The starting design was a nanobody set against a Regulator of ribonuclease activity B domain-containing protein from Pseudomonadota. It lay across the target's strands, with all three complementarity-determining regions (CDRs) in contact. Every structure and binding effect described here was computed, not measured.

Target sequence: MAVLDVLIATAVSDTDLLRKLDAQGDRFSVPRDVEFLLKSPSADKATVVADFINDHQYGVAIAQGSEDSPSVLVVVNMAIEQHAIQSVSGFMACVCELFGLDYDGWGCVVQAART

Starting nanobody: QVQLVETGGGLVQPGGSLRLSCTASGFTFDYYYMNWVRQAPGKGLEWLSGISGVSGTTYYADSVKGRFTISRDNAKNTLYLQMNSLQPDDTAVYFCAKSLPLLGVREDPGYGMAYWGQGTQVTVSS

The predicted pose of the binder on its target:
Amino acid sequence: MAVLDVLIATAVSDTDLLRKLDAQGDRFSVPRDVEFLLKSPSADKATVVADFINDHQYGVAIAQGSEDSPSVLVVVNMAIEQHAIQSVSGFMACVCELFGLDYDGWGCVVQAART
Amino acid sequence: QVQLVETGGGLVQPGGSLRLSCTASGFTFDYYYMNWVRQAPGKGLEWLSGISGVSGTTYYADSVKGRFTISRDNAKNTLYLQMNSLQPDDTAVYFCAKSLPLLGVREDPGYGMAYWGQGTQVTVSS
């Protein structure tokens, strides 16, 4: 199924990112700004999705990009334990499927352990 | 549309201090990683420092750690760089820059700095 394939790919990508963060000594429990990028076919649709996310406090969302490449940047200050990040990332993927956007994934700056 | 205007540069003696300001417009300043970079005569761009929008977490290059302090005032759409213990090799044009969205794993927020201003000259000389 197309939706199931997207969600499986998202979960695999999230796990791959977590493995890379772990390999660099990240402490998943430390909150950090996590950025999610949602590519939009139009500026109007990007605005609708950004407003929805902001209105319901799923994150801080900004419609951005050029008319040729509109997008929504969503910022969430959060820990990235697997359950937490996969639930939020999965939500972004679902929103993209429902509204006709393309989910590009997420990123953050490593929060290295310090002893 | 995106505009970044740096101010506060000037001539200072070795060991001196300067505070740079960067006023931003044309985007929602509060949410983006912001950075300071410099370009010394005849050299490429050097990333110095970054600060996140939501949490305010700060990042520094080793070359300036302990001497420079980045801060932001989101209410004024302004980014700051306090520079202490300046030396002649800090002579450069200093720019503030807006980061592109971070995808993947990053060691610092200086990825894909796509927008910066005209810069402000800092000269450290006796």

Numbering is sequential along each chain and follows no antibody scheme. CDR1 rested on the target's Val60, Ile62 and Leu73, while CDR2 gathered around its Asp33. CDR3 covered target Glu35 and Leu37 and paired, backbone to backbone, with the stretch from Trp106 to Val110.

## Leu103Ile/Asp108Glu

The CDR3 variant Leu103Ile/Asp108Glu ranked worse than the start. Leu103 had lain against target Leu37, Asp104 and Trp106, and isoleucine lost the Asp104 contact, perhaps because it branches nearer the backbone. Either acid at 108 only grazed target Val109. Although binder Tyr33 gained a hydrogen bond to the target's Asp33 backbone, neither change was kept.

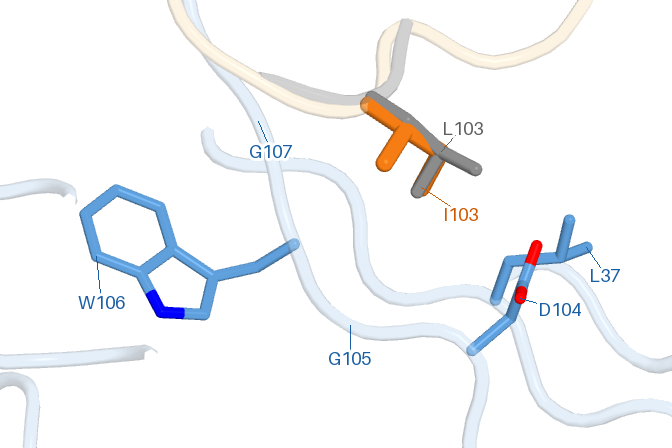
Leu103Ile is shown with the old side chain in gray, the new one in orange, and target residues including Leu37, Asp104 and Trp106 in blue. Here and below, any dashes link polar atoms that lie close in one sampled model; the text goes by what most predictions agree on, which may be fewer bonds.

## Ser52Asn

In CDR2, Ser52Asn was predicted to impair binding severely. Serine had hydrogen-bonded to target Asp33, whereas the variant could not be placed reliably on the target. Asparagine can also donate hydrogen bonds, so size or geometry was the likelier problem.

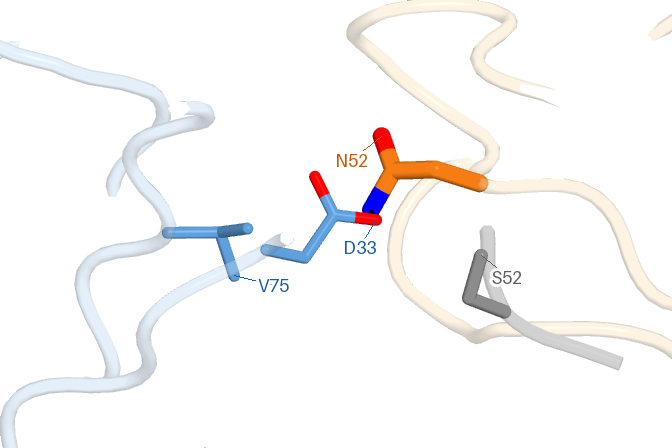
Ser52Asn is shown beside target Asp33 and Val75.

## Leu103Arg

With Leu103Arg, the modelled interface improved. Arginine preserved leucine's packing against target Leu37 and Trp106, gave up that against Asp104, and added a hydrogen bond to the Glu35 backbone. Its long stem probably stood in for leucine while offering a polar tip. Binder Leu102 gained contact with target Gly107 and Cys108, and binder Tyr31 with Ala61, though Tyr32 left the target's Ile62. This became the best design so far.

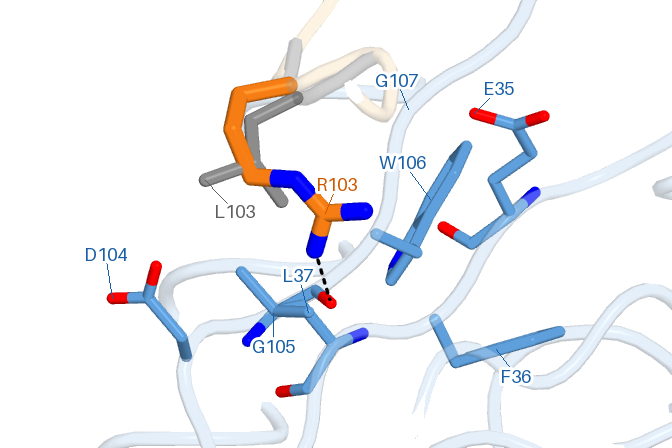
Leu103Arg is shown among target Glu35, Leu37, Asp104 and Trp106.

## Leu102Gln/Arg106Asn

Leu102Gln/Arg106Asn ranked far worse than the best design so far. Leu102 had bonded through its backbone to target Glu35 and nestled against Glu35, Gly107 and Cys108. Binder Arg106 had paired with the backbone of target Cys108 and Val110 and leaned on Val109. The variant had no dependable bound structure, so the loss could not be traced to either change.

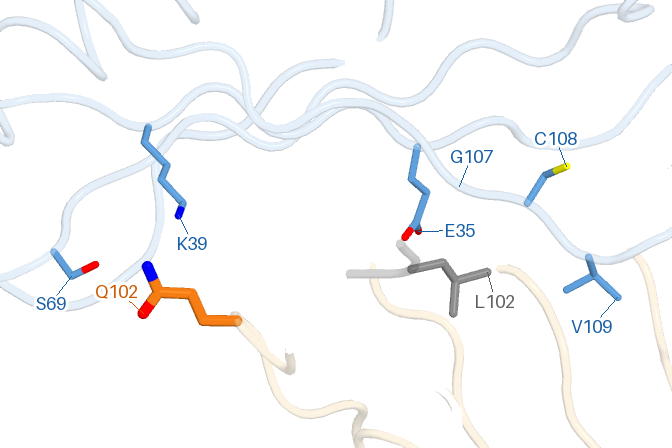
Leu102Gln is shown near target Glu35, Gly107 and Cys108, with the variant laid onto the earlier design's pose.

## Leu102Ile/Asp108Asn

Together, Leu102Ile/Asp108Asn were predicted to improve binding. Isoleucine made the same contacts as leucine, and residue 108 still only brushed target Val109. The gains lay elsewhere: binder Arg103 formed a salt bridge with target Asp104 and a hydrogen bond to its backbone, and binder Val54 settled against target Asp33. Removing a negative charge may have suited this acidic surface, but neither change was tested alone. Both were carried forward.

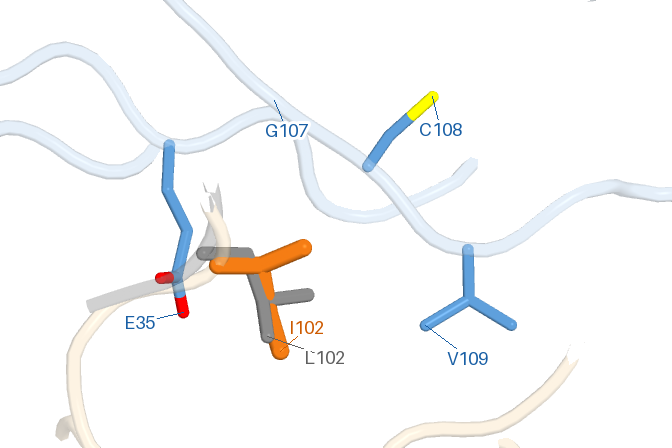
Leu102Ile is shown with target Glu35, Gly107, Cys108 and Val109.

## Leu100Glu/Ile102Leu

Leu100Glu/Ile102Leu ranked better and became the best design so far. Leu100 had made no lasting contact, and glutamate only just reached target Glu35. The restored leucine at 102 kept isoleucine's partners. Meanwhile binder Tyr33 lost contact with target Val109, and binder Val54 lost its packing and backbone hydrogen bond with Asp33. These contacts did not explain the gain.

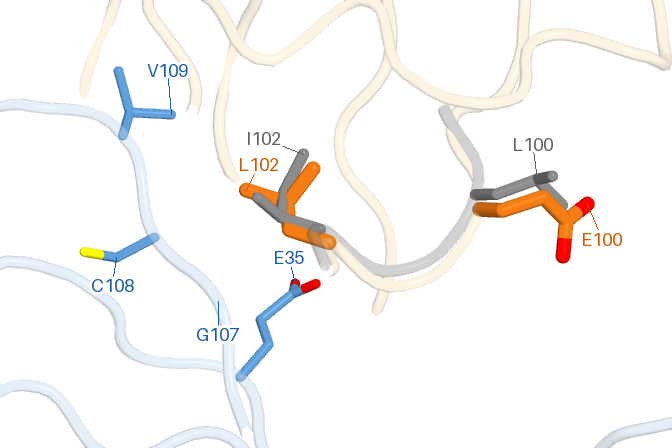
Leu100Glu and Ile102Leu are shown near target Glu35, Gly107, Cys108 and Val109.

## Ser55Lys

After the CDR2 change Ser55Lys, the modelled interface deteriorated. Serine had hydrogen-bonded to target Asp33 through backbone and side chain. Lysine formed no salt bridge with that acid and lay against target Asn77 instead, while binder Arg103 lost its bond to the Asp104 backbone. A short, well-placed hydroxyl apparently served better here than a complementary charge on a flexible chain.

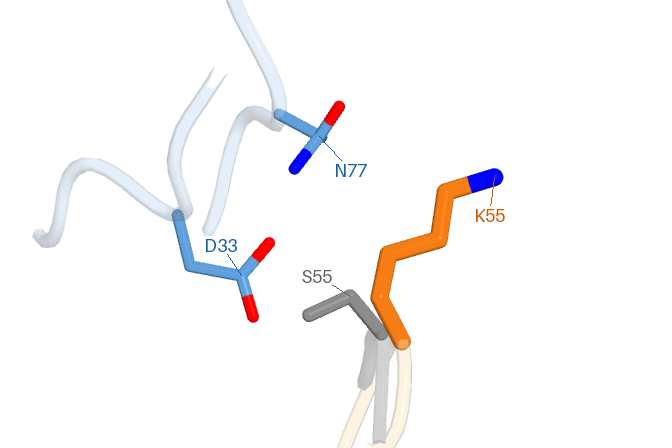
Ser55Lys is shown with target Asp33 and Asn77.

## Gly104Ile/Arg106Tyr

Gly104Ile/Arg106Tyr was predicted to impair binding greatly. Gly104 had paired with the backbone of target Trp106 and Cys108, but isoleucine held only Cys108. Tyrosine retained arginine's backbone bonds. Nearby, binder Leu102 lost its packing with target Glu35 and binder Arg103 its bond to the Asp104 backbone, and new contacts from binder Tyr33 and Val54 did not compensate. A branched side chain at 104 may have distorted the loop, although the tyrosine could have contributed.

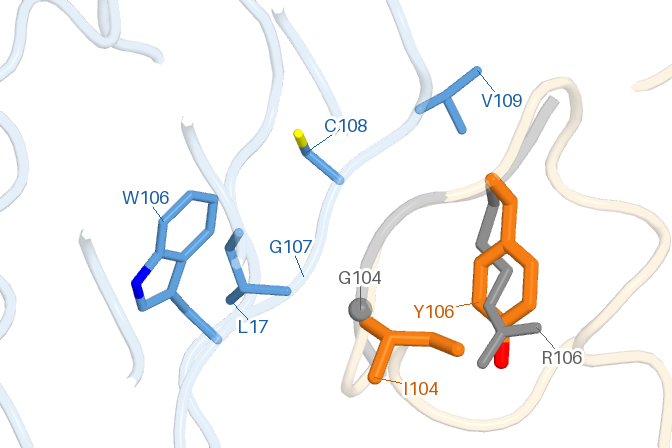
Gly104Ile and Arg106Tyr are shown beside target Leu17 and the stretch from Trp106 to Val109.

## Thr28Leu

Thr28Leu, in CDR1, left the ranking essentially unchanged. Both side chains rested on target Ile62. Binder Tyr32 gained contact with that residue while binder Tyr31 lost contact with Ala61, which suggested an even trade. Threonine was retained.

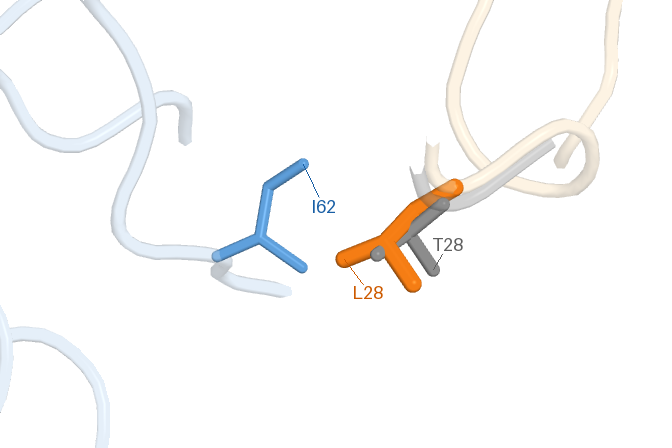
Thr28Leu is shown next to target Ile62.

## Asn108Leu

The single change Asn108Leu ranked far worse. Leucine, like asparagine, only skimmed target Val109, and binder Tyr33 even regained its packing there, so the contacts offered no explanation. Asparagine may have supported the shape of CDR3 in a way that a hydrophobic residue could not.

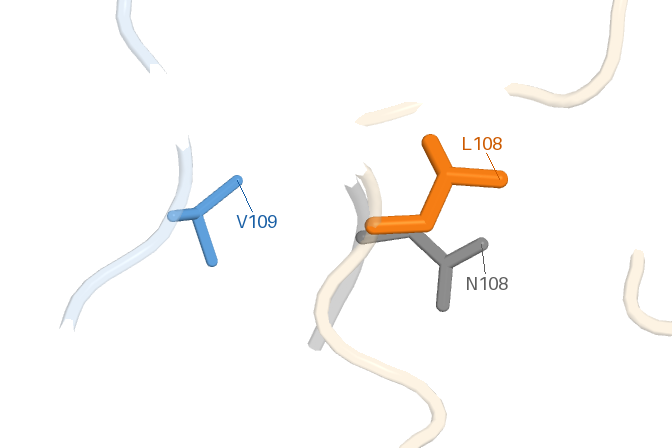
Asn108Leu is shown near target Val109.

## Gly104His

With Gly104His, the modelled interface deteriorated sharply. Glycine had bonded to the backbone of target Trp106 and Cys108, whereas the histidine variant found no convincing placement. This change isolated position 104 and, together with the earlier isoleucine variant, suggested that the close approach of the backbones left little room for a side chain.

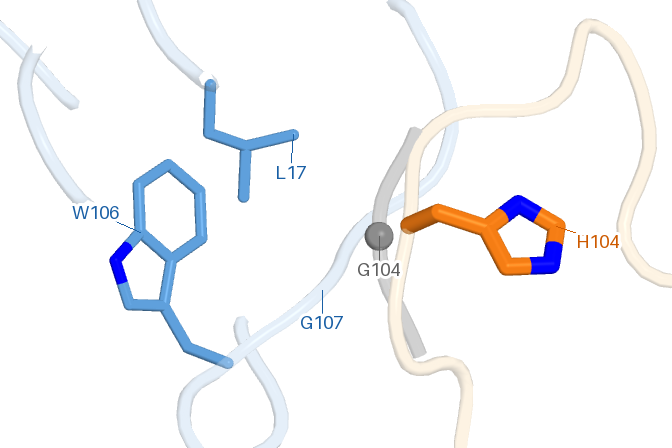
Gly104His is shown with target Leu17, Trp106 and Gly107.

## Tyr32His

Tyr32His was predicted to impair binding. The CDR1 tyrosine had hydrogen-bonded to target Gln64 and pressed against Leu73, while histidine made only glancing contact with either. Its smaller ring probably lacked the reach to do those jobs.

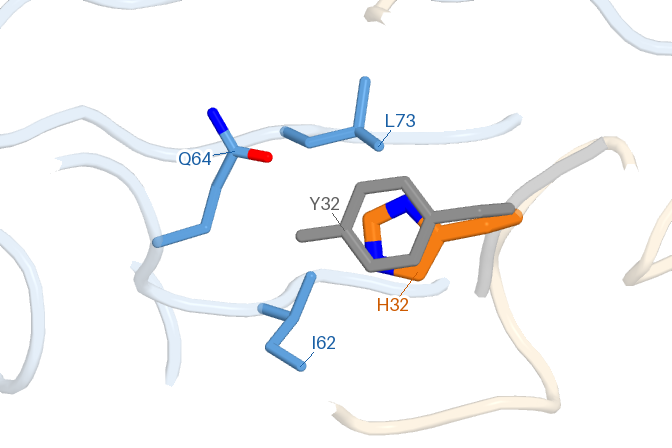
Tyr32His is shown among target Ile62, Gln64 and Leu73.

## Tyr32Ser/Leu102Lys

The variant Tyr32Ser/Leu102Lys ranked far worse than the best design so far. Serine lost tyrosine's hold on target Gln64 and Leu73. Lysine scarcely met target Glu35 and Gly107, giving up leucine's packing and backbone hydrogen bond. Other contacts shifted too, and a new salt bridge from binder Arg106 to target Glu35 did not rescue the variant. Both changed sites lost contacts, so both may have shared in the decline.

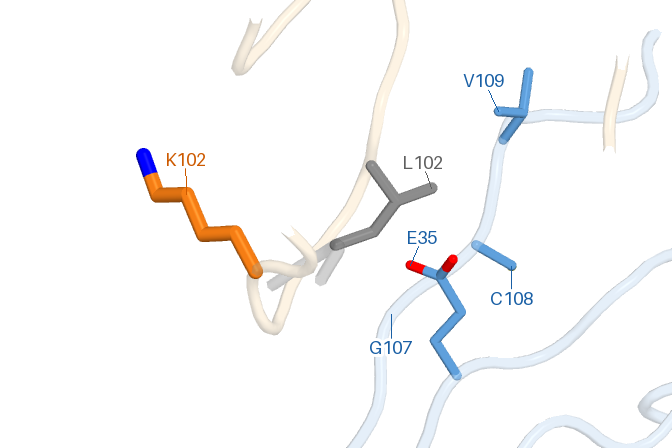
Leu102Lys is shown with target Glu35, Gly107, Cys108 and Val109.

## Ser55His/Val105Asp

Ser55His/Val105Asp brought a large predicted impairment of binding, and no trustworthy complex emerged. Ser55 had bonded to target Asp33, and binder Val105 had touched Leu21 on a target helix. Histidine may have been too bulky for the first site and aspartate too polar for the second, but their effects could not be separated.

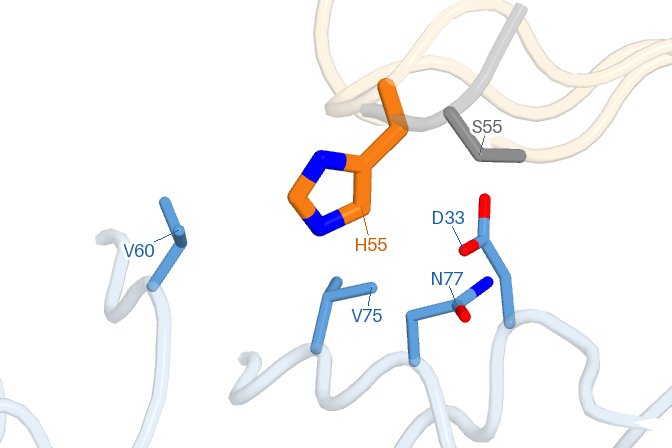
Ser55His is shown near target Asp33, Val60, Val75 and Asn77.

## Thr28Ile/Arg103Trp

Under Thr28Ile/Arg103Trp, the modelled interface deteriorated greatly. Isoleucine kept threonine's contact with target Ile62. Tryptophan lay against target Gly105, forfeiting arginine's salt bridge and hydrogen bond with Asp104, and binder Tyr31, Tyr32 and Leu102 each lost some packing, though Tyr33 and Ser52 gained some. Since position 28 had tolerated leucine, the tryptophan was the likelier cause, but it was not tested alone.

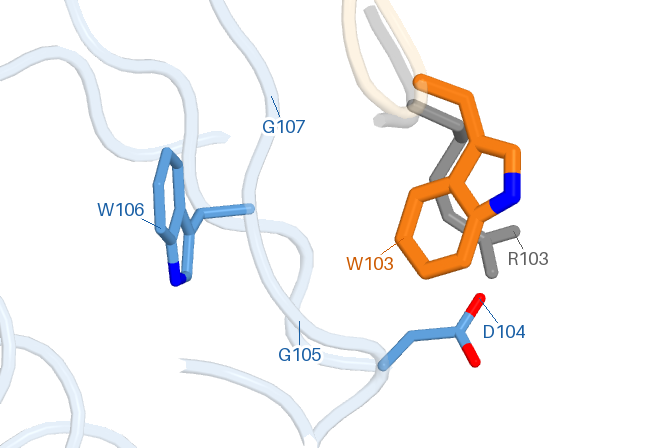
Arg103Trp is shown beside target Asp104, Gly105, Trp106 and Gly107.

## What the target wants from a binder

The best design overall came from the Leu100Glu/Ile102Leu variant. It differed from the start by Leu100Glu/Leu103Arg/Asp108Asn, ranked far better, and had a confidently predicted interface.

Final nanobody: QVQLVETGGGLVQPGGSLRLSCTASGFTFDYYYMNWVRQAPGKGLEWLSGISGVSGTTYYADSVKGRFTISRDNAKNTLYLQMNSLQPDDTAVYFCAKSEPLRGVRENPGYGMAYWGQGTQVTVSS

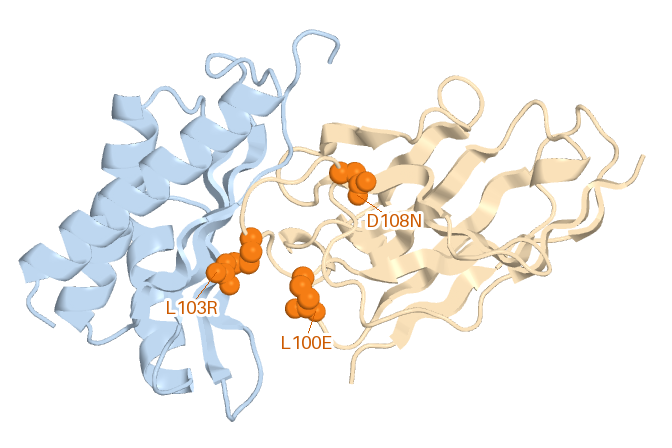
The whole final complex is shown with the target in pale blue, the binder in pale orange, and the side chains that differ from the start as orange spheres.

The predictions favored a CDR3 that paired closely with the target backbone from Trp106 to Val110, with glycine at binder position 104. Around it they favored leucine or isoleucine at 102, against target Glu35, Gly107 and Cys108, and arginine at 103, within reach of target Asp104. The best design also kept Val105 against target Leu21 and carried Glu100, whose own contribution was unresolved. At 108, asparagine was strongly preferred to leucine despite making little contact.

Outside CDR3, the predictions favored small hydroxyl side chains at binder positions 52 and 55 for target Asp33, and tyrosine at 32 to span target Gln64 and Leu73, while position 28 accepted threonine or leucine. They argued against added bulk at 52, 55 or 104 and a shorter residue at 32. Less certainly, because the changes came in pairs, they argued against polar residues at 102 or 105 and tryptophan at 103. Positive charge near a target acid was not sufficient by itself: the variants with lysine at 55 or 102 lost well-fitted contacts and ranked worse.